Scientist: What surface of the target, a YCII-related domain-containing protein, does this nanobody cover? Both chains are numbered sequentially, with no antibody scheme.

The target is: MKYVIFYESAENVAAKAPAFFAEHVEHYEGYAADGRLVMIGTFADAQADGAMAIFTSREAAEEFVNNDPFVLNGVVSAWTIKEWNEALTGDGD

The starting binder is: QLQLVESGGGLVQAGGSMRLSCAASRNTITYLMGWHRQAPGKQRELVAKIFLGYIFYADSVKGRFTISRDNTKNTVYLQMNSLKVEDTAVYYCAALDFRRKEDYWGQGTQVTVSS

Predicted starting complex, target first:
Amino acid sequence: MKYVIFYESAENVAAKAPAFFAEHVEHYEGYAADGRLVMIGTFADAQADGAMAIFTSREAAEEFVNNDPFVLNGVVSAWTIKEWNEALTGDGD
Amino acid sequence: QLQLVESGGGLVQAGGSMRLSCAASRNTITYLMGWHRQAPGKQRELVAKIFLGYIFYADSVKGRFTISRDNTKNTVYLQMNSLKVEDTAVYYCAALDFRRKEDYWGQGTQVTVSS
């Protein structure tokens, strides 16, 4: 089971996001380093389609959004967390 | 360290098009990549920048220039359309490494727009 955050971009995201890139990168790198964050990125058009990130627990995903500089500073206007049932587990046991 | 090499500059008539390339020595997906330019006697100015799917353009180039990226080739592009004499400058590729808080710059490529 994984937990997927979906971000919606605020209006005029390209004008807002640059001021917080460094803090946002430091934020997600911490979760990647200890394995709580599996994948993170944006869709090709981040203004229209936003971004997503994949976590190993709901608690990690919730902590991430509540402390994300992009959320705290209005780069992201809304978020949701959805439970993801993995079909490709890599473990046949 | 990260190496950036610009190419694709040259002479073009006003109203024409040109595409610049910035080849990086390794993957730049986690860098803030950008194009800057410096005309003779002027300060270097931001033209466009890209981080993941976040794209920014200077007002003077909006609607005429497009920044894009091919991650399989470690290359960032600047497509320049409807060129004006005022676009004449040396164009530099830049990368900001958020982890090391370091900037990397190419050596630049000359773009000359003739009337």

Colleague: A mostly nonpolar patch, running from V13 through P18 and F21 to E29 and taking in T42, A46 and F70. Every structure and outcome here is computed, with no measurement behind it.

Scientist: The first round changes the binder by L32I+R99H. L32 in CDR1 rests on target F21, and R99 in CDR3 forms a salt bridge with target E29. Does this raise, lower or preserve binding?

Colleague: It lowers predicted binding, and no reliable pose emerges. Histidine, shorter and mostly neutral, probably cannot keep the salt bridge, but either change could be responsible.

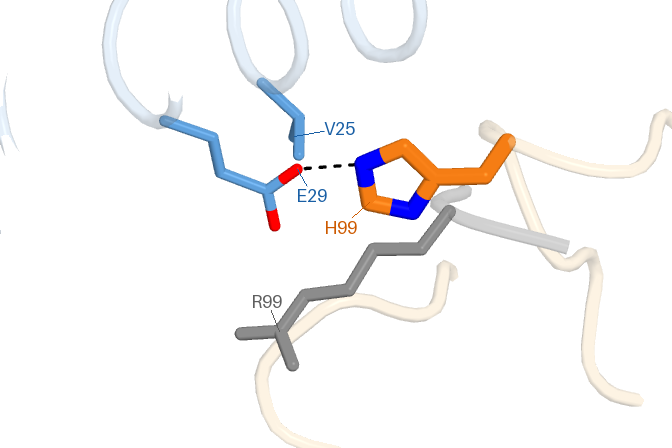
R99H near target V25 and E29, with the old side chain gray, the new one orange and target residues blue. Dashes in these pictures mark polar contacts in a single prediction; the description keeps to bonds found in a majority of the models.

Scientist: In CDR2, L52 lies against target T42 and F56 grazes target A14. How does L52E+F56Y affect recognition?

Colleague: Predicted recognition suffers, and the binder's placement becomes uncertain. Partly burying glutamate's charge may be costly, though the added tyrosine hydroxyl could also matter.

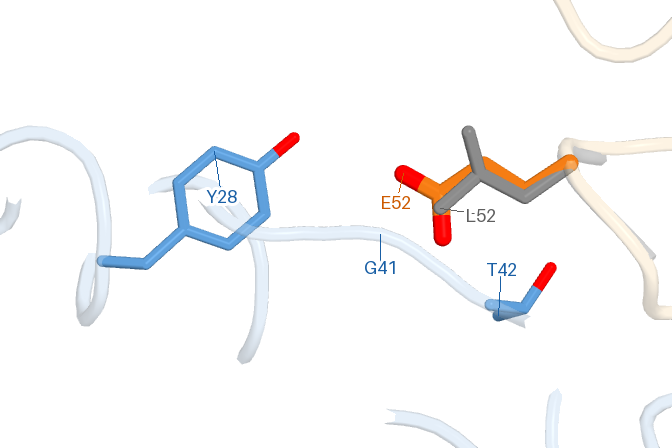
L52E beside target Y28, G41 and T42.

Scientist: Binder K49 meets target P18, and binder F51 meets target F21 and V25. Is K49A+F51I a weaker or stronger partner?

Colleague: Weaker, the prediction suggests, with no dependable pose. Both CDR2 side chains shrink, which may leave gaps over the target's helical surface, or isoleucine's branched shape may fit poorly.

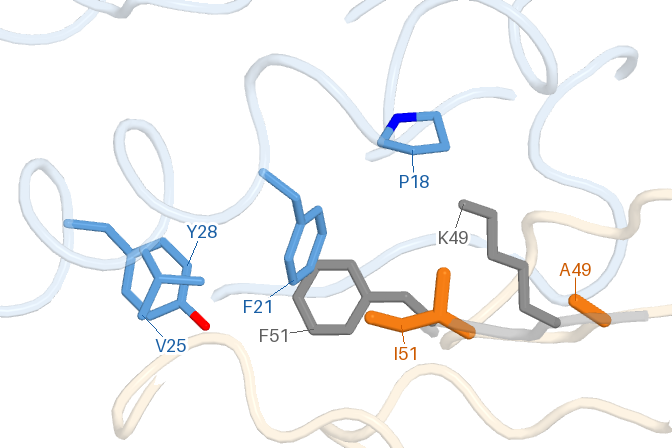
K49A+F51I with target P18, F21, V25 and Y28.

Scientist: The backbone of binder G53 hydrogen-bonds to target T42, while binder I55 brushes target A14. Does G53V+I55M weaken or strengthen the grip?

Colleague: It greatly weakens the modelled grip, and the pose is unresolved. Valine may crowd a spot where glycine lets the CDR2 backbone approach, although I55M comes with it.

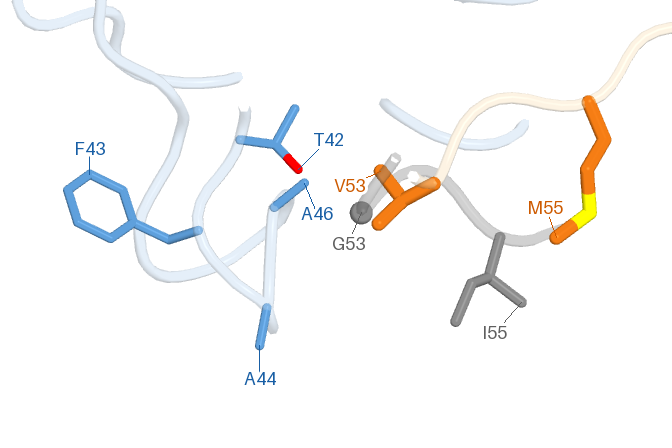
G53V+I55M with target T42, F43, A44 and A46.

Scientist: Binder T30 in CDR1 has no consistent target contact, and R99 pairs with target E29. Does T30I+R99Y bind more tightly or loosely than the start?

Colleague: More loosely, by prediction, with no trustworthy contacts to read. Tyrosine lacks arginine's positive charge, a plausible cost that cannot be separated from T30I.

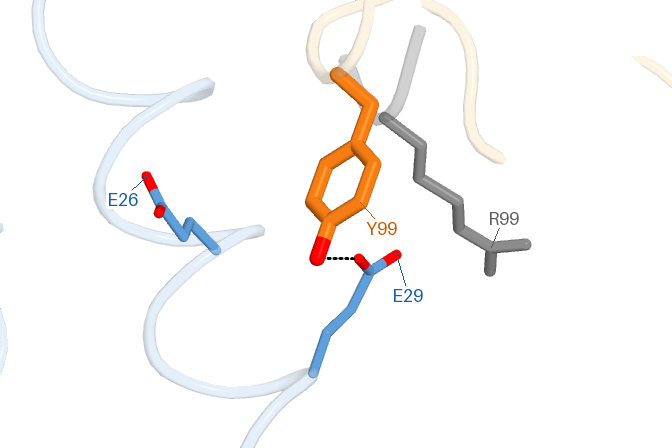
R99Y near target E26 and E29.

Scientist: Binder L52 touches target T42, and F98 in CDR3 covers target F21, A22 and V25. Does L52G+F98Y raise, lower or preserve binding?

Colleague: It lowers predicted binding sharply, leaving no clear pose. Glycine removes leucine's packing surface and tyrosine brings a hydroxyl to a nonpolar patch, so either might hurt.

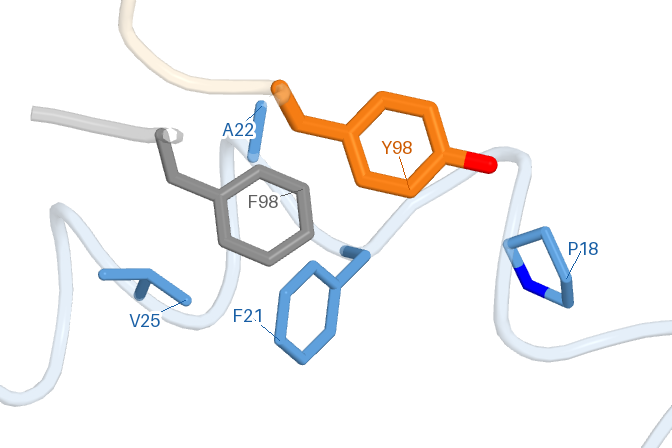
F98Y with target P18, F21, A22 and V25.

Scientist: D103 in CDR3 makes no lasting contact with the target. What does D103T do to recognition?

Colleague: Modelled recognition looks essentially the same. Threonine makes no lasting contact either, so this charge seems unimportant. The start remains the best design so far.

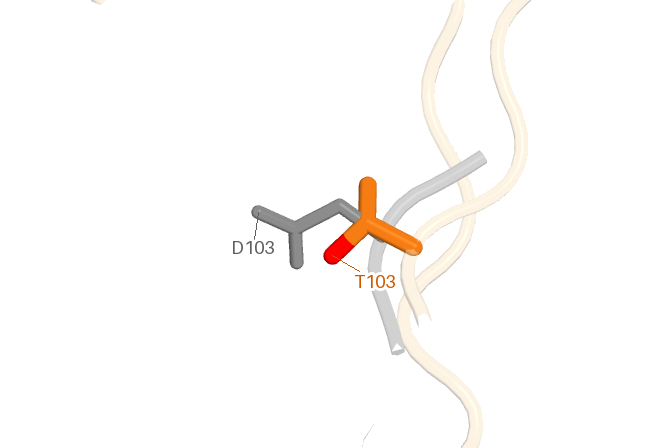
D103T, with no target residue near enough to draw.

Scientist: L96, also in CDR3, has no regular target contact. Is L96Y a weaker or stronger partner?

Colleague: Stronger, it appears from the prediction, and it becomes the best design so far. Tyrosine has no regular contact either, so the contacts do not explain the gain. It might support the loop's shape.

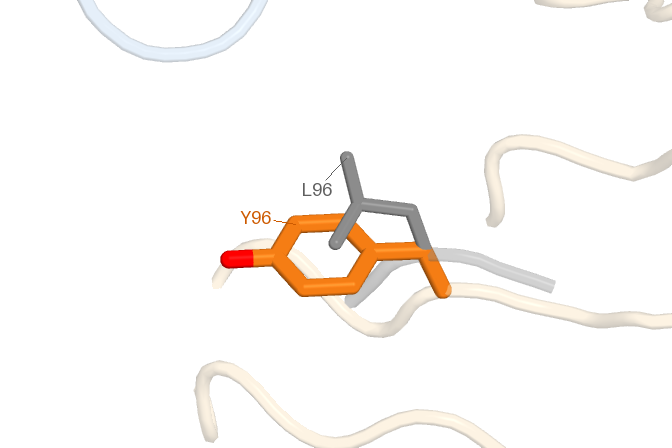
L96Y, with no target residue near enough to draw.

Scientist: Y54 in CDR2 nestles among target V13, A17, F21, T42, A46 and F70. Does adding Y54M weaken or strengthen the grip?

Colleague: It weakens the predicted grip severely, and the binder has no convincing placement. A broad, rigid ring probably fills this mostly nonpolar pocket in a way that methionine's slender, flexible chain cannot. Tyrosine stays.

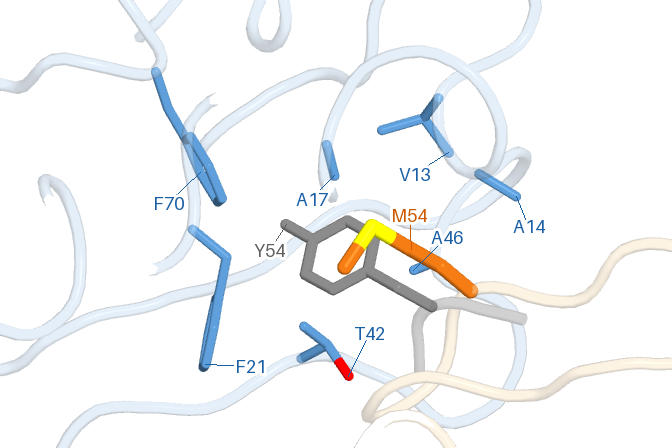
Y54M among target V13, A14, A17, F21, T42, A46 and F70.

Scientist: Binder I29 in CDR1 has no stable target contact, and binder F51 sits against target F21 and V25. Does I29L+F51L bind more tightly or loosely than the best design so far?

Colleague: More tightly, as modelled, and both changes carry forward. Binder L29 still has no stable contact, while L51 keeps only target F21. Around them, binder L32 moves from target F21 to P18, binder L52 gains target F21, and binder G53 adds a hydrogen bond between its backbone and that of target A46. Binder K49 leaves target P18, and binder Y54 leaves target F21. The smaller leucine at 51 may let CDR2 settle closer, though this round does not isolate it.

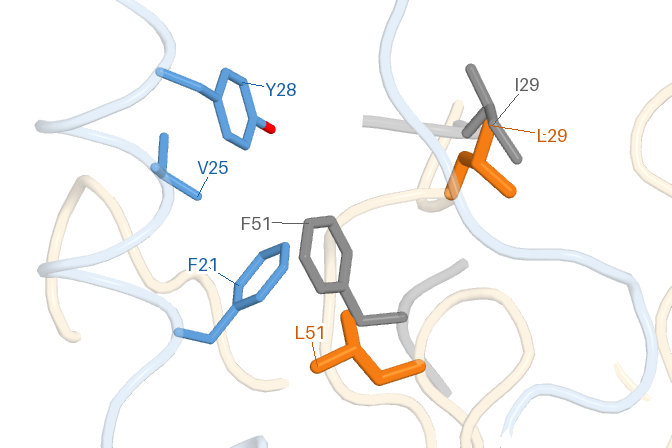
I29L+F51L with target F21, V25 and Y28.

Scientist: Binder L32 now leans on target P18. Does L32I alone raise, lower or preserve binding?

Colleague: It lowers computed binding by a wide margin. Isoleucine keeps no consistent target contact, and binder F98 slips from target P18 to V25. The two side chains are the same size, but isoleucine branches right next to the backbone, which may disturb how CDR1 and the neighbouring CDR3 sit.

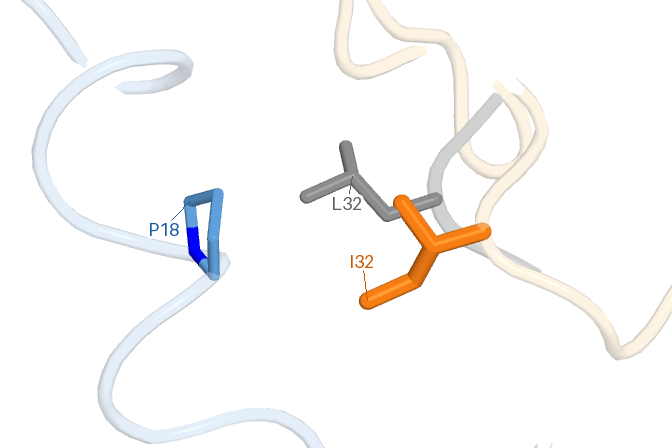
L32I near target P18.

Scientist: Binder F56 lies against target A15 at this stage. How does F56M affect recognition?

Colleague: Predicted recognition improves, so M56 joins the best design so far. Methionine touches both target A14 and A15. Alanines offer only small methyl groups, and a flexible chain may follow that shallow surface better than a rigid ring does.

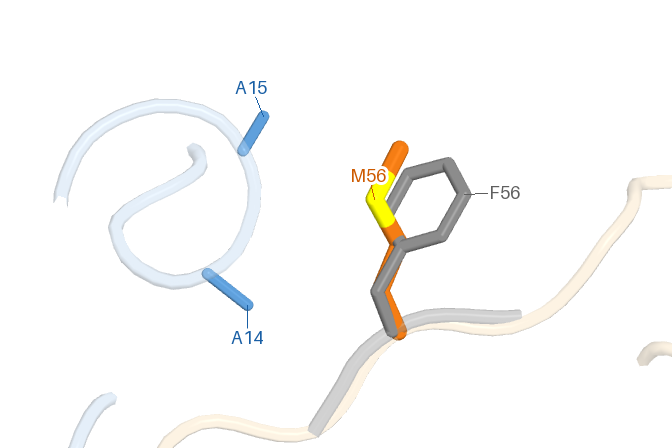
F56M beside target A14 and A15.

Scientist: Binder T30 now contacts target F21, and binder M56 spans target A14 and A15. Is T30N+M56D a weaker or stronger partner?

Colleague: Apparently neither, going by the prediction, and the pair is not kept. N30 still meets target F21, while D56 retains only target A14. Position 56 may be exposed enough to accept a charge, although the two changes could also offset each other.

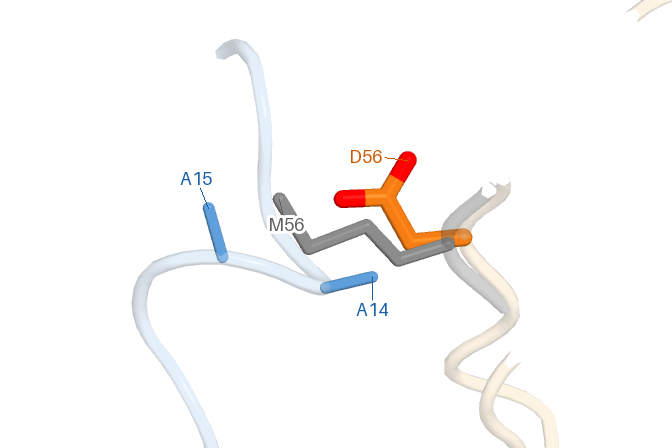
M56D beside target A14 and A15.

Scientist: Back at binder L32, which rests on target P18, does L32Q weaken or strengthen the grip?

Colleague: Neither, the modelled grip is essentially unchanged, and leucine stays. Glutamine only grazes target P18, and binder L51 loses a contact it has by now with that proline. Glutamine, like leucine, has no branch next to the backbone, so shape may matter more here than nonpolar character.

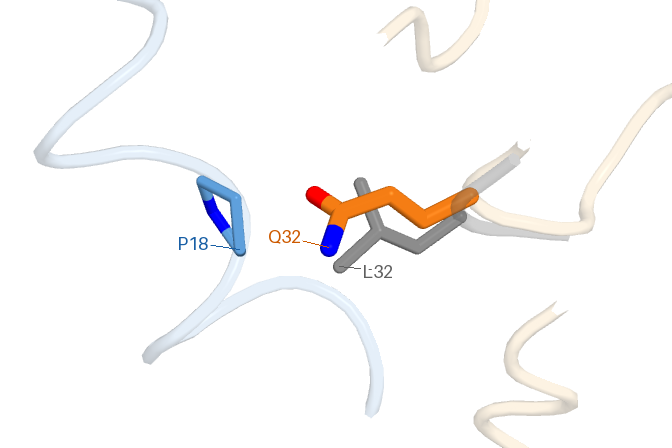
L32Q near target P18.

Scientist: Binder G53 uses its backbone to hydrogen-bond with both target T42 and A46. Does G53E bind more tightly or loosely than the best design so far?

Colleague: Far more loosely, according to the prediction, and no credible pose remains. There is probably little room for a side chain where the two chains come so close, or the loop may need backbone angles that glycine adopts most easily. Either reading also fits the earlier round with valine here.

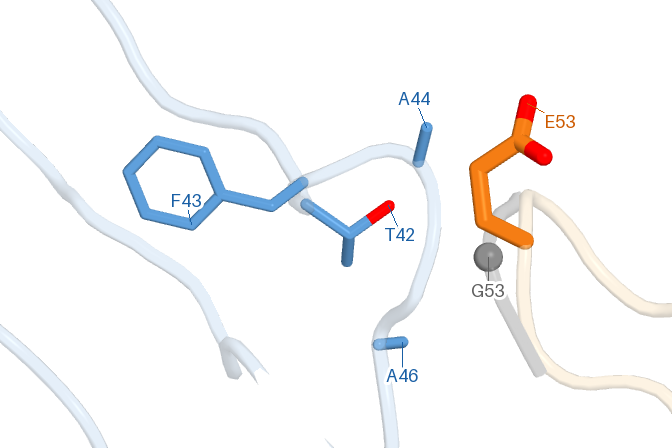
G53E with target T42, F43, A44 and A46.

Scientist: Binder L52 touches target F21 and T42, and binder R99 has its salt bridge to target E29. Does L52H+R99G raise, lower or preserve binding?

Colleague: It lowers expected binding steeply. H52 keeps target F21 but loses T42, G99 makes no lasting contact, and binder T30 comes away from target F21. A polar ring may suit this spot less well than leucine, while glycine removes the salt bridge and may loosen CDR3. The share of each is unknown.

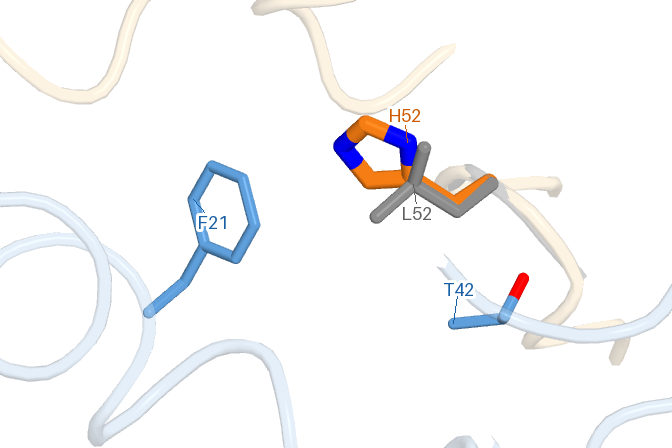
L52H beside target F21 and T42.

Scientist: With binder T30 against target F21, and binder M56 against target A14 and A15, what does T30L+M56L do to recognition?

Colleague: Recognition improves in the model, making this the best design so far. L30 lies against target F21, L56 only brushes target A14, and binder L51 loses target P18. Those contacts alone do not explain the gain. Leucine at 30 plausibly offers the aromatic ring a better nonpolar surface than threonine, but neither change is tried alone.

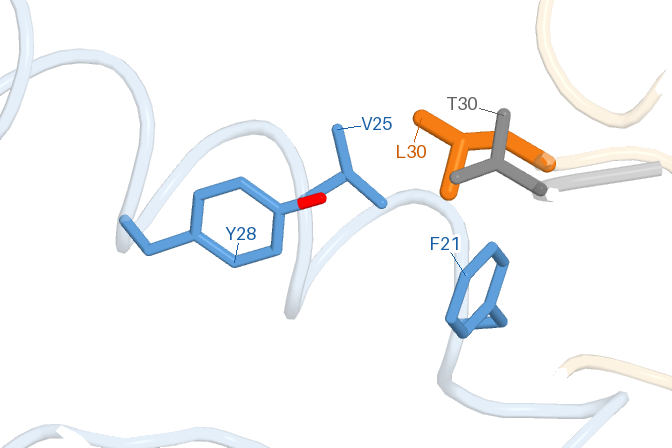
T30L with target F21, V25 and Y28.

Scientist: So binder L30 rests on target F21, and binder L56 skims target A14. Is L30N+L56F a weaker or stronger partner?

Colleague: Much weaker, it appears from the prediction. N30 makes only glancing contact with target F21 and Y28, as F56 does with target A14. Lost packing on target F21 may contribute, yet asparagine is tolerated in place of threonine in an earlier pair. Phenylalanine at 56 already fares worse than methionine, so it may share the cost.

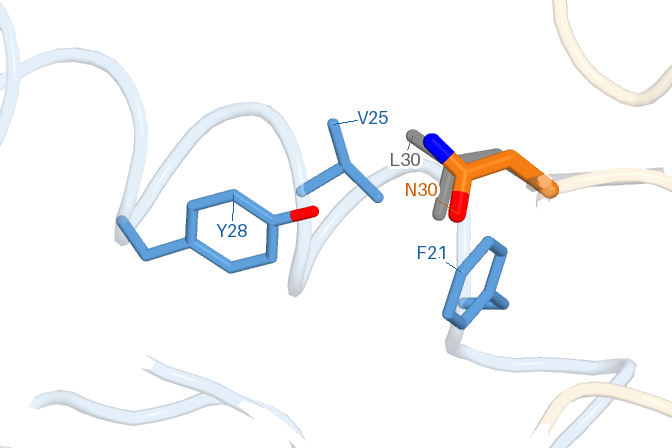
L30N with target F21, V25 and Y28.

Scientist: Binder L51 contacts target F21. Does L51F, which restores the starting residue, weaken or strengthen the grip?

Colleague: It greatly weakens the computed grip. Phenylalanine reaches target F21 and V25, and the binder shifts. Binder L32 and Y54 regain target F21, and binder K49 regains target P18. However, binder L30 and L52 lose target F21, and binder G53 loses its backbone bond to target A46. This single change undoes much of the rearrangement seen with I29L+F51L, which suggests that the bulky ring holds CDR2 out of its more favorable position.

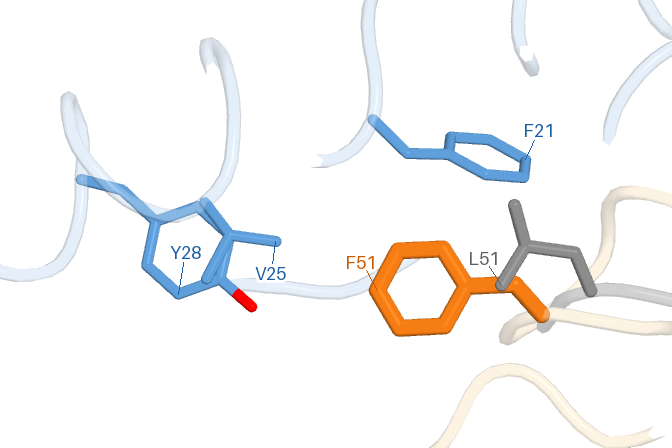
L51F with target F21, V25 and Y28.

Scientist: Which design is the best overall?

Colleague: The one carrying I29L+T30L+F51L+F56L+L96Y. It is predicted to bind far better than the start, with a confidently modelled interface.

Its sequence is: QLQLVESGGGLVQAGGSMRLSCAASRNTLLYLMGWHRQAPGKQRELVAKILLGYILYADSVKGRFTISRDNTKNTVYLQMNSLKVEDTAVYYCAAYDFRRKEDYWGQGTQVTVSS

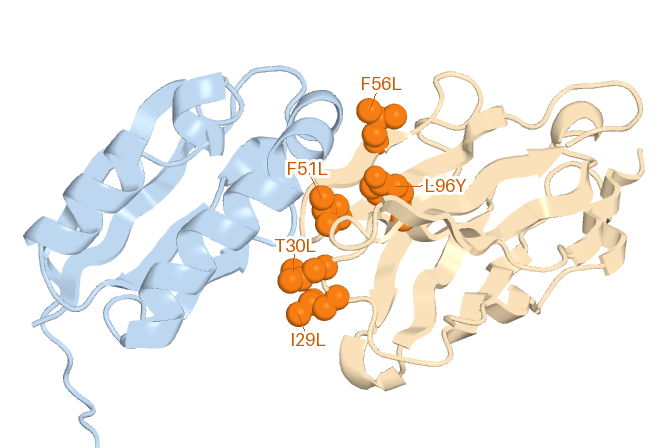
The whole final complex, with the target pale blue, the binder pale orange and the side chains that differ from the start as orange spheres.

Scientist: What does this target want from a binder, then?

Colleague: The predictions favor nonpolar side chains gathered around target F21, with CDR2 lying close to the target's backbone. Binder leucines at 30, 51 and 52 all meet that ring, and binder F98 covers both it and target P18. Glycine is favored at binder position 53, where the backbone hydrogen-bonds to target T42 and A46. Tyrosine is favored at 54, filling the pocket formed by target V13, A14, A17, T42, A46 and F70.

At the edges of the binder's footprint, the predictions prefer methionine to phenylalanine at 56, and the best design has leucine there. They also favor tyrosine at 96, for reasons the contacts do not reveal. Keeping R99 is the cautious choice, since every pair that replaces it fares worse, although it is never changed alone and its salt bridge is not among the final contacts.

What the predictions disfavor most clearly in the binder is phenylalanine at 51, a side chain such as glutamate at 53, methionine in place of the ring at 54, and isoleucine at 32. Being nonpolar does not seem to be enough on this surface, because each side chain also needs a shape that lets the loops sit close.